# Reading an antibody interface on a response regulator

Target, a response regulator from Pseudomonas: MENTLVLIIEDEPSLREFLVTLVEDIGGCAVAVDTVDAGLSLLPGQPWNLLVTDVNTPGRGDGWDVAWAAYKQDATLPVLVTSGGNGDLNGTLPPTALFVSKPWSLEQMTALLESRLCRTDAERQHAFQAPEA

Starting binder, an antibody Fv with its heavy chain (HC) and light chain (LC): VH: DVQLQESGPSLVKPSQTLSLTCSVTGDTIRTNAWSWIRKFPGNRLEYMGYVDYDGDAYYNPSLKSRISITRDTSKNQYYLDLNSVTTEDTATYYCANAPMQYWGQGTLVTVSA VL: DIVLTQSPATLSVTPGNSVSLSCRASQSVLKLLHWYQQKSHESPRLLIKAASIRVSGIPSRFSGSGSGTDFTLSINSVETEDFGMYFCQQGMILPYTFGGGTKLEIK

Predicted complex (target, then binder):
């Protein structure tokens, strides 16, 4: 998980800091913002390895918007989309995105982060390897 | 493996339009955002702008209305047009993907009468 | 625009010695500060992304640190192939900006 850069979009401060800590605990580097609009503005400027986004944050955009922007910008960038009460998938998710209902456990989120970061490495290098910590 | 290659004239006269092409291989420009950067004599780098996956562009305000970045997805190419050039536009021009991880080789454009 | 100030402008070093290059931002860029190397007649090469993440294929003698406004690129035991220009670049706020560069040269 070292040498990975994760964009986190989460408006709840305690959960945002928890996700940052979790990414750092598995050896990644996290940049966290509190709105989808802020996340959209940061997306093109860095070679991200994973996007983790809440569905609803203050502002105009939502987690579905940033998931699709990420896919259109980099079809290999995995996305985790989380929501506590807005899990309606009436629209479609891009192929690189997984939806995760809140509440999620530490163990569930750790496994997802590790799995998605492993997939990113495989997609970049054409060779897939699923490292276990 | 994404590869980018700049092409266009190496000499442009003042007041003309500088037009460059970036040819992209190993990925489609229908996705991603694609940038132009230039390096002046004296090692100053300037981010010029990008065109995104929807065909919308961002332009550095320092270039005002002189710049246009467009693309042709059928040719997998994107373009830089810089209008009304002066000798101060003499630079090496690079194309790159938006996060500037993959760069073209660069092309020197001299603006001279 | 965010101004990035690199120091020193020129750094002379004997191969085998270690060096540190500084980049200071006029306002916080969080960790979104990237380091490039550019040798004569070559394109910039991304070394370090997001302050501290070494890009695949970059030798372990390169490392980066910092957040906010103050950033450092360190090169342990400089090799002859390391001489050239080094630039920092911020990815926080458009337009993205570059530092003026540090020239690393043989002493």
């Amino acid at each position: 998980m070292e040498n990975t850069l994760v964009l986190i979009i989460e408006d709840e401060p305690s959960l945002r800091e928890f996700l940052v800590t979790l990414v750092e605990d598995i050896g990644g580097c996290a940049v966290a913002v509190d709105t989808v609009d802020a996340g959209l503005s940061l997306l093109p400027g860095q070679p991200w390895n994973l996007l983790v986004t809440d569905v609803n944050t203050p502002g105009r955009g939502d987690g579905w918007d940033v998931a699709w922007a990420a896919y259109k910008q980099d079809a290999t960038l995995p996305v985790l989309v989380t929501s506590g009460g807005n899990g309606d998938l009436n629209g479609t998710l891009p192929p690189t995105a997984l939806f995760v209902s809140k509440p999620w456990s530490l163990e569930q989120m750790t496994a997802l982060l590790e799995s998605r970061l492993c997939r990113t490495d495989a997609e970049r290098q054409h060779a897939f390897q699923a490292p276990e910590a | 493996d994404v590869q980018l290659q700049e092409s266009g004239p190496s000499l442009v006269k003042p007041s003309q339009t500088l037009s460059l092409t970036c040819s992209v291989t190993g990925d489609t420009i229908r996705t991603n955002a694609w940038s132009w950067i230039r390096k002046f004599p004296g090692n100053r780098l300037e981010y010029m702008g990008y065109v995104d996956y929807d065909g919308d562009a961002y332009y550095n305000p320092s270039l005002k209305s002189r710049i246009s970045i467009t693309r042709d997805t059928s040719k997998n190419q994107y373009y830089l047009d810089l209008n009304s050039v002066t000798t101060e536009d003499t630079a090496t021009y690079y194309c790159a993907n938006a996060p500037m991880q993959y760069w073209g080789q660069g092309t020197l454009v001299t603006v001279s009468a | 625009d965010i101004v990035l100030t690199q120091s020193p402008a020129t750094l002379s070093v004997t191969p085998g010695n270690s060096v540190s290059l500084s980049c200071r931002a006029s306002q916080s860029v969080l960790k979104l500060l990237h380091w490039y190397q550019q040798k004569s007649h070559e394109s910039p090469r991304l070394l370090i992304k997001a302050a501290s993440i070494r890009v695949s294929g970059i030798p372990s003698r390169f490392s980066g640190s910092g957040s906010g406004t103050d950033f450092t690129l360190s090169i342990n035991s400089v090799e002859t192939e390391d001489f050239g220009m080094y630039f920092c670049q911020q990815g926080m706020i458009l337009p993205y900006t570059f530092g003026g560069g540090t020239k690393l040269e043989i002493k």

## The site on the target

Response regulators are bacterial signalling proteins, typically switched by phosphorylation. Everything that follows is computed, not measured: the structures are modelled, and each change in binding reflects how a structure prediction model scores that variant's interface. Residues are numbered sequentially along each chain shown, not by an antibody scheme.

What does the surface offer? Target strand residues L5, C29, A30 and V31 form a largely greasy patch, with L42 on a helix nearby. The loop P44, G45, Q46, P47 brings prolines and exposed backbone. K72 and Q73, on another helix, add charge and polarity.

In the starting model, the heavy chain covers K72 and Q73 and reaches Q46 and P47 with HC P99. The light chain takes the rest: LC L32 sits against V31, L42 and Q46, LC A50 against L5, and LC I53 against N3, L5 and C29. LC H34 and the backbone of LC G91 hydrogen-bond to Q46, LC K49 bonds to the P47 backbone and to N49, and LC Y96 bonds to the G45 backbone.

## The light-chain loops around P44, G45 and Q46

What happens if one aromatic replaces another in the third light-chain loop, LC Y96W? Predicted binding is improved, and W96 joins the baseline. Y96 hydrogen-bonds to the G45 backbone and rests on G45; W96 gives up that bond but covers both P44 and G45. Tryptophan's larger aromatic surface probably suits this proline-glycine stretch, even though the model also loses some contacts at K72, Q73 and P47.

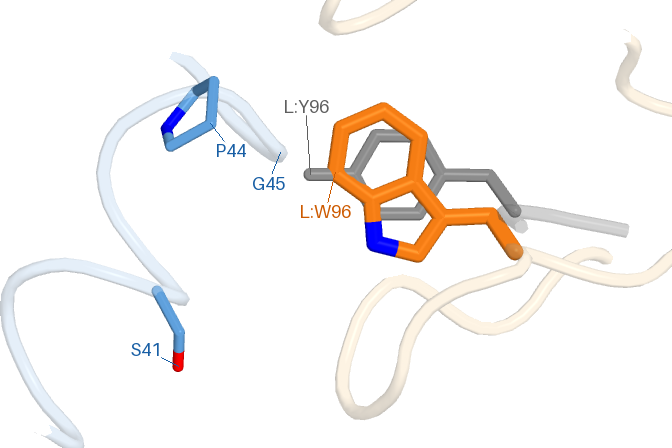
LC Y96W near target residues S41, P44 and G45, with the old side chain in gray, the new one in orange and the target in blue. Only one of the repeated predictions is pictured each time, with dashes for its possible hydrogen bonds; the text goes by what most predictions agree on, which may be fewer bonds.

Can a tyrosine stand in for the histidine in the first light-chain loop, LC H34Y? It underperforms the baseline in silico, so H34 stays. Both side chains hydrogen-bond to Q46, and the only listed loss is elsewhere, where HC A98 leaves P44. The contacts don't really account for the drop; tyrosine's greater bulk may be part of it.

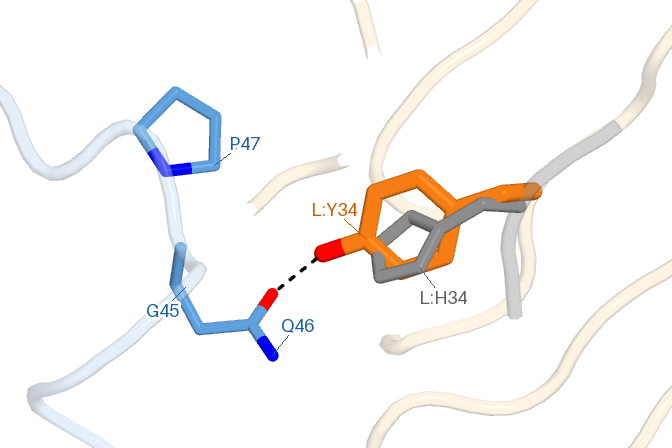
LC H34Y beside target residues G45, Q46 and P47.

Now two substitutions together: what do HC I29S, in the first heavy-chain loop, and LC I53L, in the second light-chain loop, do as a pair? The pair is superior by the score, and both enter the baseline. S29 only grazes A75, where I29 had no steady contact. L53 keeps N3 and L5 and adds C29, a greasy match for a greasy strand. Nearby, LC K49 regains its bond to the P47 backbone and bonds to N49, while the LC R54 backbone bonds to N3. These gains plausibly help, but the trial cannot divide the credit.

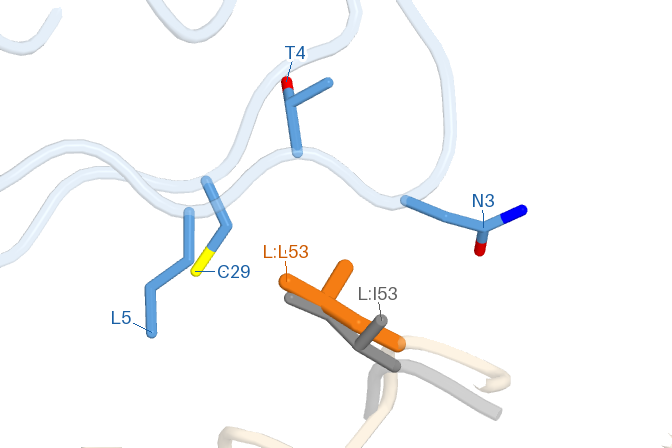
LC I53L at target residues N3, T4, L5 and C29.

With those changes in place, does position 96 still distinguish tryptophan from tyrosine? The trial is LC W96Y, and predicted binding is essentially unchanged, so the baseline keeps W96. Y96 still lies on P44 and G45, and its side chain now hydrogen-bonds to the backbones of S41 and G45. Polar bonds may make up for the smaller ring. An aromatic seems to serve here, but the preference between the two appears to depend on the surroundings.

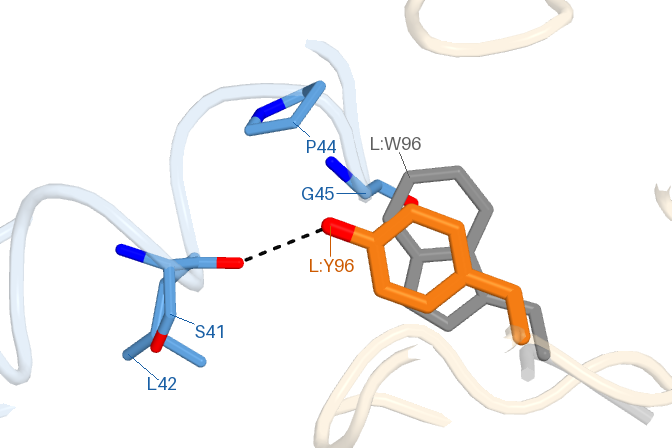
LC W96Y with target residues S41, L42, P44 and G45.

What does a positive charge do in the third light-chain loop, as LC M92K? Predicted binding is reduced, and M92 stays. The methionine touches L42 only lightly; the lysine lies more fully against it, yet the whole pose shifts. LC H34 loses its packing on Q46, and LC K49 its bond to the P47 backbone. A charged group beside a leucine is a poor chemical match, which may explain why more contact does not mean a better score.

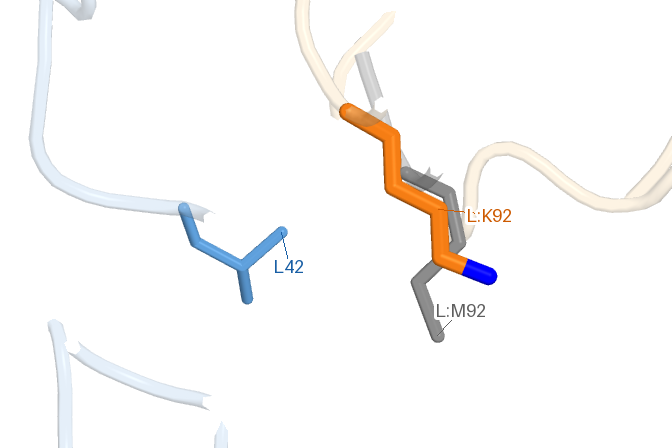
LC M92K at target residue L42.

## The second loops of both chains, and LC 94

Next, a pair across the two chains: how do HC Y53P and LC S52D, each in a second CDR loop, fare? Far worse than the baseline by the score, and neither is kept. P53 still rests on K72, as Y53 does, and LC 52 has no steady target contact before or after. The contacts therefore don't explain so large a loss. Proline lacks tyrosine's aromatic ring, which may matter, but the added aspartate could equally be responsible.

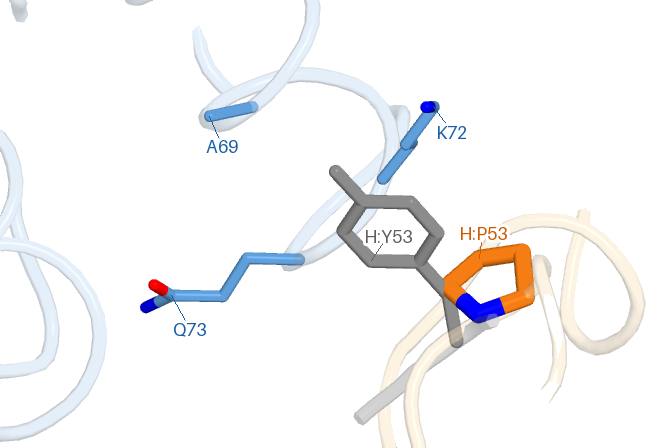
HC Y53P near target residues A69, K72 and Q73.

Can a residue without a steady contact still matter? Consider LC L94P, in the third light-chain loop. It outperforms the baseline in silico, and P94 is carried forward. L94 makes no lasting contact with the target, and P94 makes just a glancing one with S41. That is thin evidence for a reason; perhaps a smaller side chain simply suits this edge better than an exposed leucine.

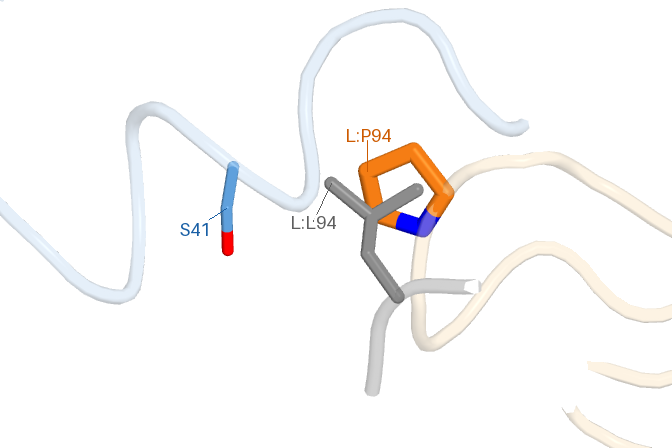
LC L94P at target residue S41.

What about HC R30K, in the first heavy-chain loop, together with LC A50P, in the second light-chain loop? The pair is inferior by the score and is dropped. HC 30 has no steady contact either way, and its positive charge is preserved. At LC 50, proline keeps L5 and adds Q46, but LC K49 loses its bond to the P47 backbone. The bulkier residue may disturb its neighbour, though the pairing leaves the cause open.

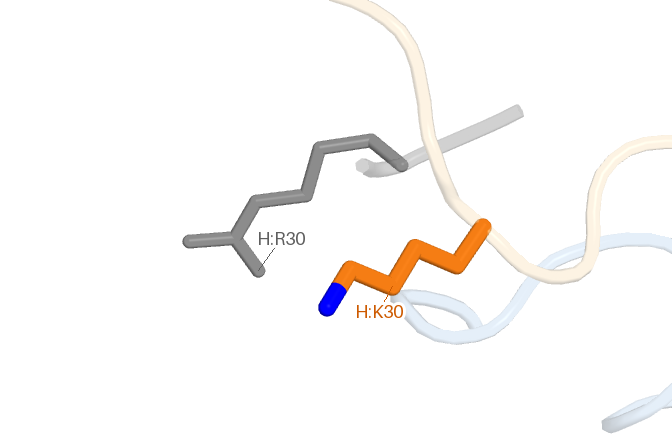
HC R30K, with the old binder laid onto the new pose; no target residue is close enough to be drawn.

What if LC 50 receives a much larger side chain on its own, LC A50Y? Predicted binding is greatly reduced, and A50 remains. Alanine sits neatly on L5, whereas the tyrosine variant has no pose the model can place with confidence. Size is the likely problem: there seems to be little room between this loop and the strand.

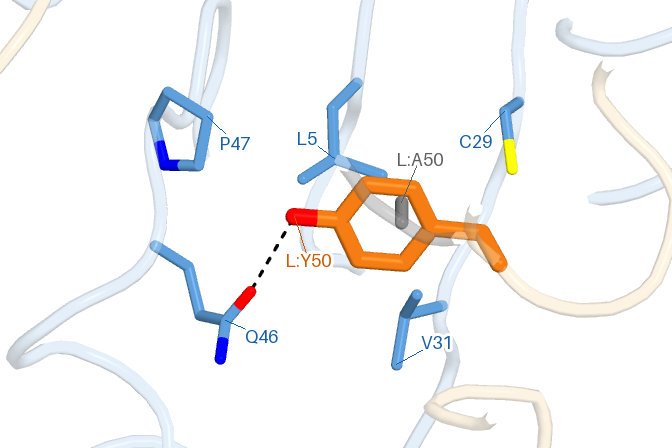
LC A50Y among target residues L5, C29, V31, Q46 and P47.

## The light-chain centre and the heavy-chain edge

Two light-chain positions now change at once: what do LC L32S, in the first loop, and LC G91D, in the third, do together? The score falls a long way, and the baseline stands. Before, L32 packs against V31, L42 and Q46, and the G91 backbone hydrogen-bonds to Q46. Afterwards, the model settles on no reliable arrangement for either residue. Trading a greasy side chain for a small polar one, and adding a charge where there was no side chain, could each do harm; this trial cannot say which dominates.

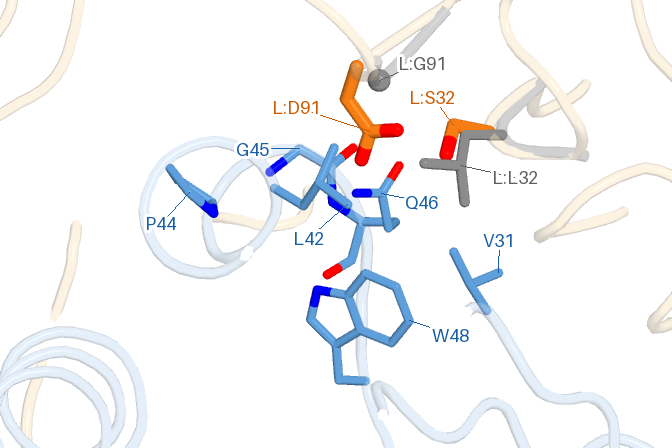
LC L32S and LC G91D, with the variant laid onto the earlier design's pose, near target residues V31, L42, P44, G45, Q46 and W48.

And if the changes fall where contact is sparse, with HC D27E and LC L30D in the two first loops? Predicted binding is improved, and both substitutions join the baseline. HC 27 has no steady contact before or after and keeps its negative charge. LC 30 merely brushes V31 in either form. The contacts don't reveal the source of the gain, nor which change supplies it, though a polar residue may be more at ease than leucine at a lightly covered spot.

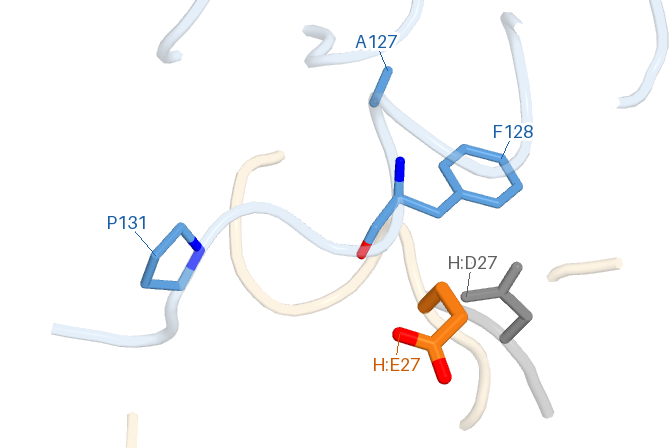
HC D27E, with target residues A127, F128 and P131.

Can the heavy chain gain from more grease in its first loop and less in its third, through HC A33L and HC P99S? This pair underperforms the baseline in silico and goes no further. L33 keeps what A33 has, a backbone-to-backbone bond and packing on Q73. S99 holds P47 but gives up Q46, as expected of a smaller, more polar residue. HC A98 gains a backbone bond with G45, but HC N32 loses Q73, HC Q101 loses P47, and LC H34 loses its bond to the G45 backbone. The two changes cannot be separated.

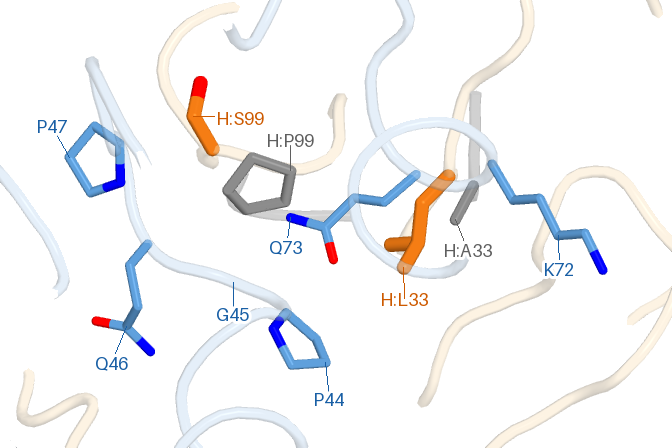
HC P99S and HC A33L near target residues P44, G45, Q46, P47, K72 and Q73.

## LC 50 and its neighbour, LC 49

Would a long, charged side chain find a place at LC 50, as LC A50K? Predicted binding drops sharply, and alanine is retained. The contact with L5 gives way to a lysine whose position the model cannot settle. Both its length and its charge are awkward beside a leucine.

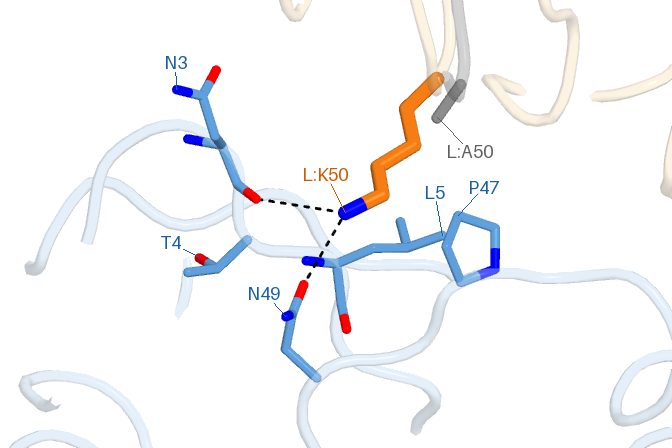
LC A50K with target residues N3, T4, L5, P47 and N49.

What do HC Y53H, in the second heavy-chain loop, and LC K49A, in the light-chain framework, do as a pair? They are inferior by the score, and the baseline is unchanged. H53 still packs on K72. K49, however, bonds to the P47 backbone and to the target's N49, and alanine's side chain can form no hydrogen bond; A49 instead rests on F128 as the pose shifts. LC H34 also loses its contacts with G45 and Q46. Losing the lysine's bonds is a plausible cause, but the histidine may contribute.

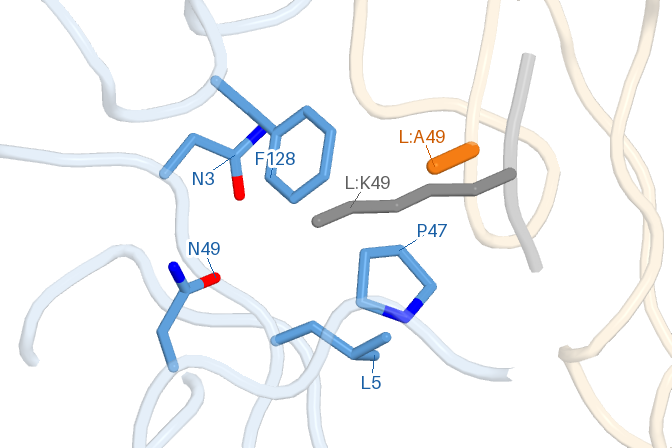
LC K49A near target residues N3, L5, P47, N49 and F128.

## Back to the light-chain centre

Is there space for even a small side chain at LC 91, in LC G91S? Predicted binding is much reduced, so glycine stays. The serine keeps the backbone bond to Q46 and even adds another hydrogen bond to it. Yet LC L32 loses L42 and Q46, turning to W48, and HC Q101 loses P47. The added bulk, small as it is, may displace neighbours that matter more than the extra bond.

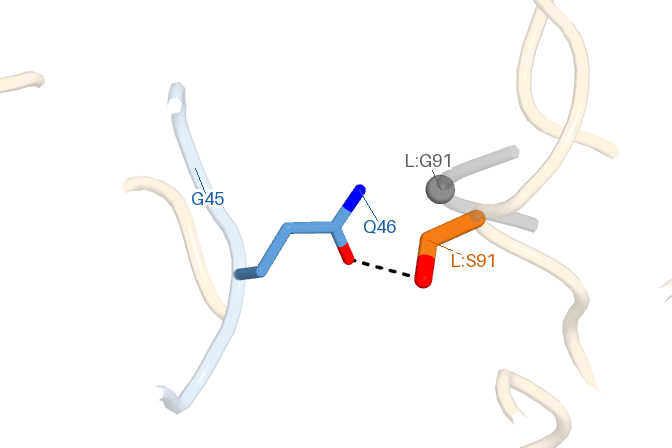
LC G91S at target residues G45 and Q46.

How closely must the side chain at LC 32 fit, if LC L32V keeps it greasy but trims it? The variant falls far below the baseline by the score. V32 still touches V31, L42 and Q46, but LC H34 loses its bond to the G45 backbone and its packing on Q46, and LC K31 leaves C29. Valine is smaller than leucine and probably fills the space less well.

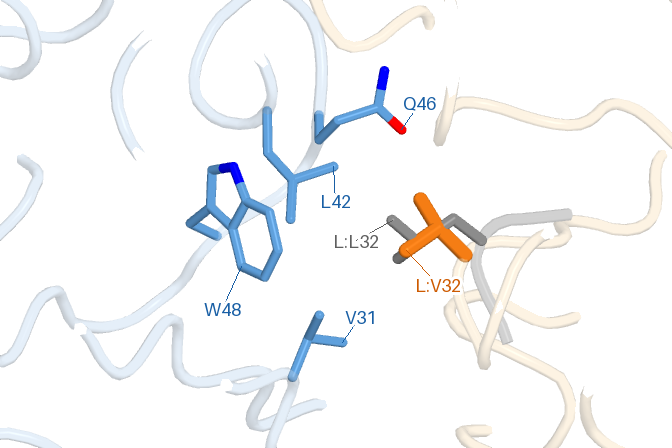
LC L32V among target residues V31, L42, Q46 and W48.

Finally, what do two asparagines do in the first loops, as HC A33N and LC L32N? Predicted binding is far lower, and neither is adopted. The baseline has A33 bonded through its backbone to Q73 and L32 against V31, L42 and Q46; the variant has no dependable placement for either residue. A polar side chain suits the greasy surroundings of LC 32 poorly, though HC A33N may share the blame.

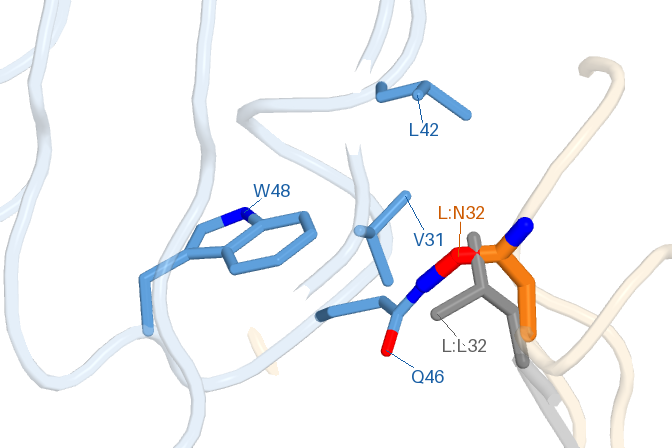
LC L32N near target residues V31, L42, Q46 and W48.

The best design overall is the baseline that now stands, with HC D27E and I29S and LC L30D, I53L, L94P and Y96W: VH: DVQLQESGPSLVKPSQTLSLTCSVTGETSRTNAWSWIRKFPGNRLEYMGYVDYDGDAYYNPSLKSRISITRDTSKNQYYLDLNSVTTEDTATYYCANAPMQYWGQGTLVTVSA VL: DIVLTQSPATLSVTPGNSVSLSCRASQSVDKLLHWYQQKSHESPRLLIKAASLRVSGIPSRFSGSGSGTDFTLSINSVETEDFGMYFCQQGMIPPWTFGGGTKLEIK

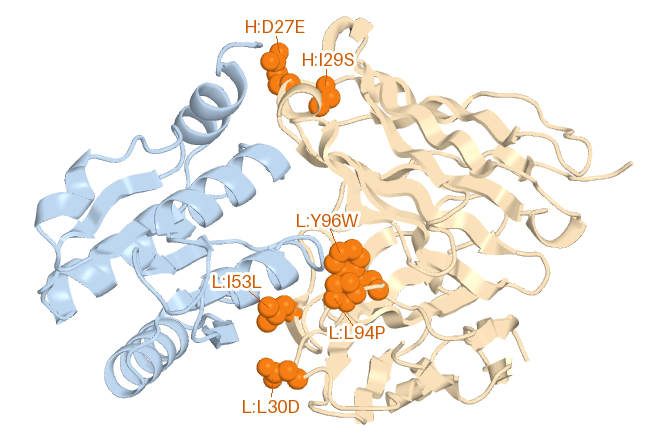
The whole final complex, with the target in pale blue, the binder in pale orange and the side chains that differ from the start as orange spheres.

By the score it is far superior to the starting design, and its modelled interface is confident.

## What this target wants from a binder

The predictions favor a light chain that fits closely at its centre. LC 32 calls for leucine: valine alone is far worse, and serine and asparagine also fail badly, though each came with a partner. LC 91 favors glycine, since serine alone is costly despite an added hydrogen bond. LC 50 favors alanine against L5; tyrosine and lysine are both far worse, and proline did poorly in a pair.

Around that centre, LC 96 wants an aromatic over P44 and G45, with tryptophan or tyrosine both workable in the later context. Histidine is preferred to tyrosine at LC 34, and methionine to lysine at LC 92. Lysine at LC 49 appears useful for its bonds to P47 and N49, and leucine at LC 53 for its greasy contact with the strand, but both were tested only alongside other changes.

On the heavy chain, the predictions lean towards tyrosine at HC 53 over K72, proline at HC 99 over Q46 and P47, and alanine at HC 33 beside Q73. All of that evidence comes from pairs, so it is tentative. HC D54, never varied here, forms a salt bridge with K72 in the final model and looks worth keeping.

At the sparsely contacted edges, proline at LC 94 is favored on its own. Serine at HC 29, glutamate at HC 27 and aspartate at LC 30 came in with improved pairs, so their separate worth is unknown.

What to avoid? Bulk at LC 50 and LC 91, polar or undersized residues at LC 32, and a positive charge against L42. Nor should contacts simply be counted: several variants keep or add them and still lose predicted binding.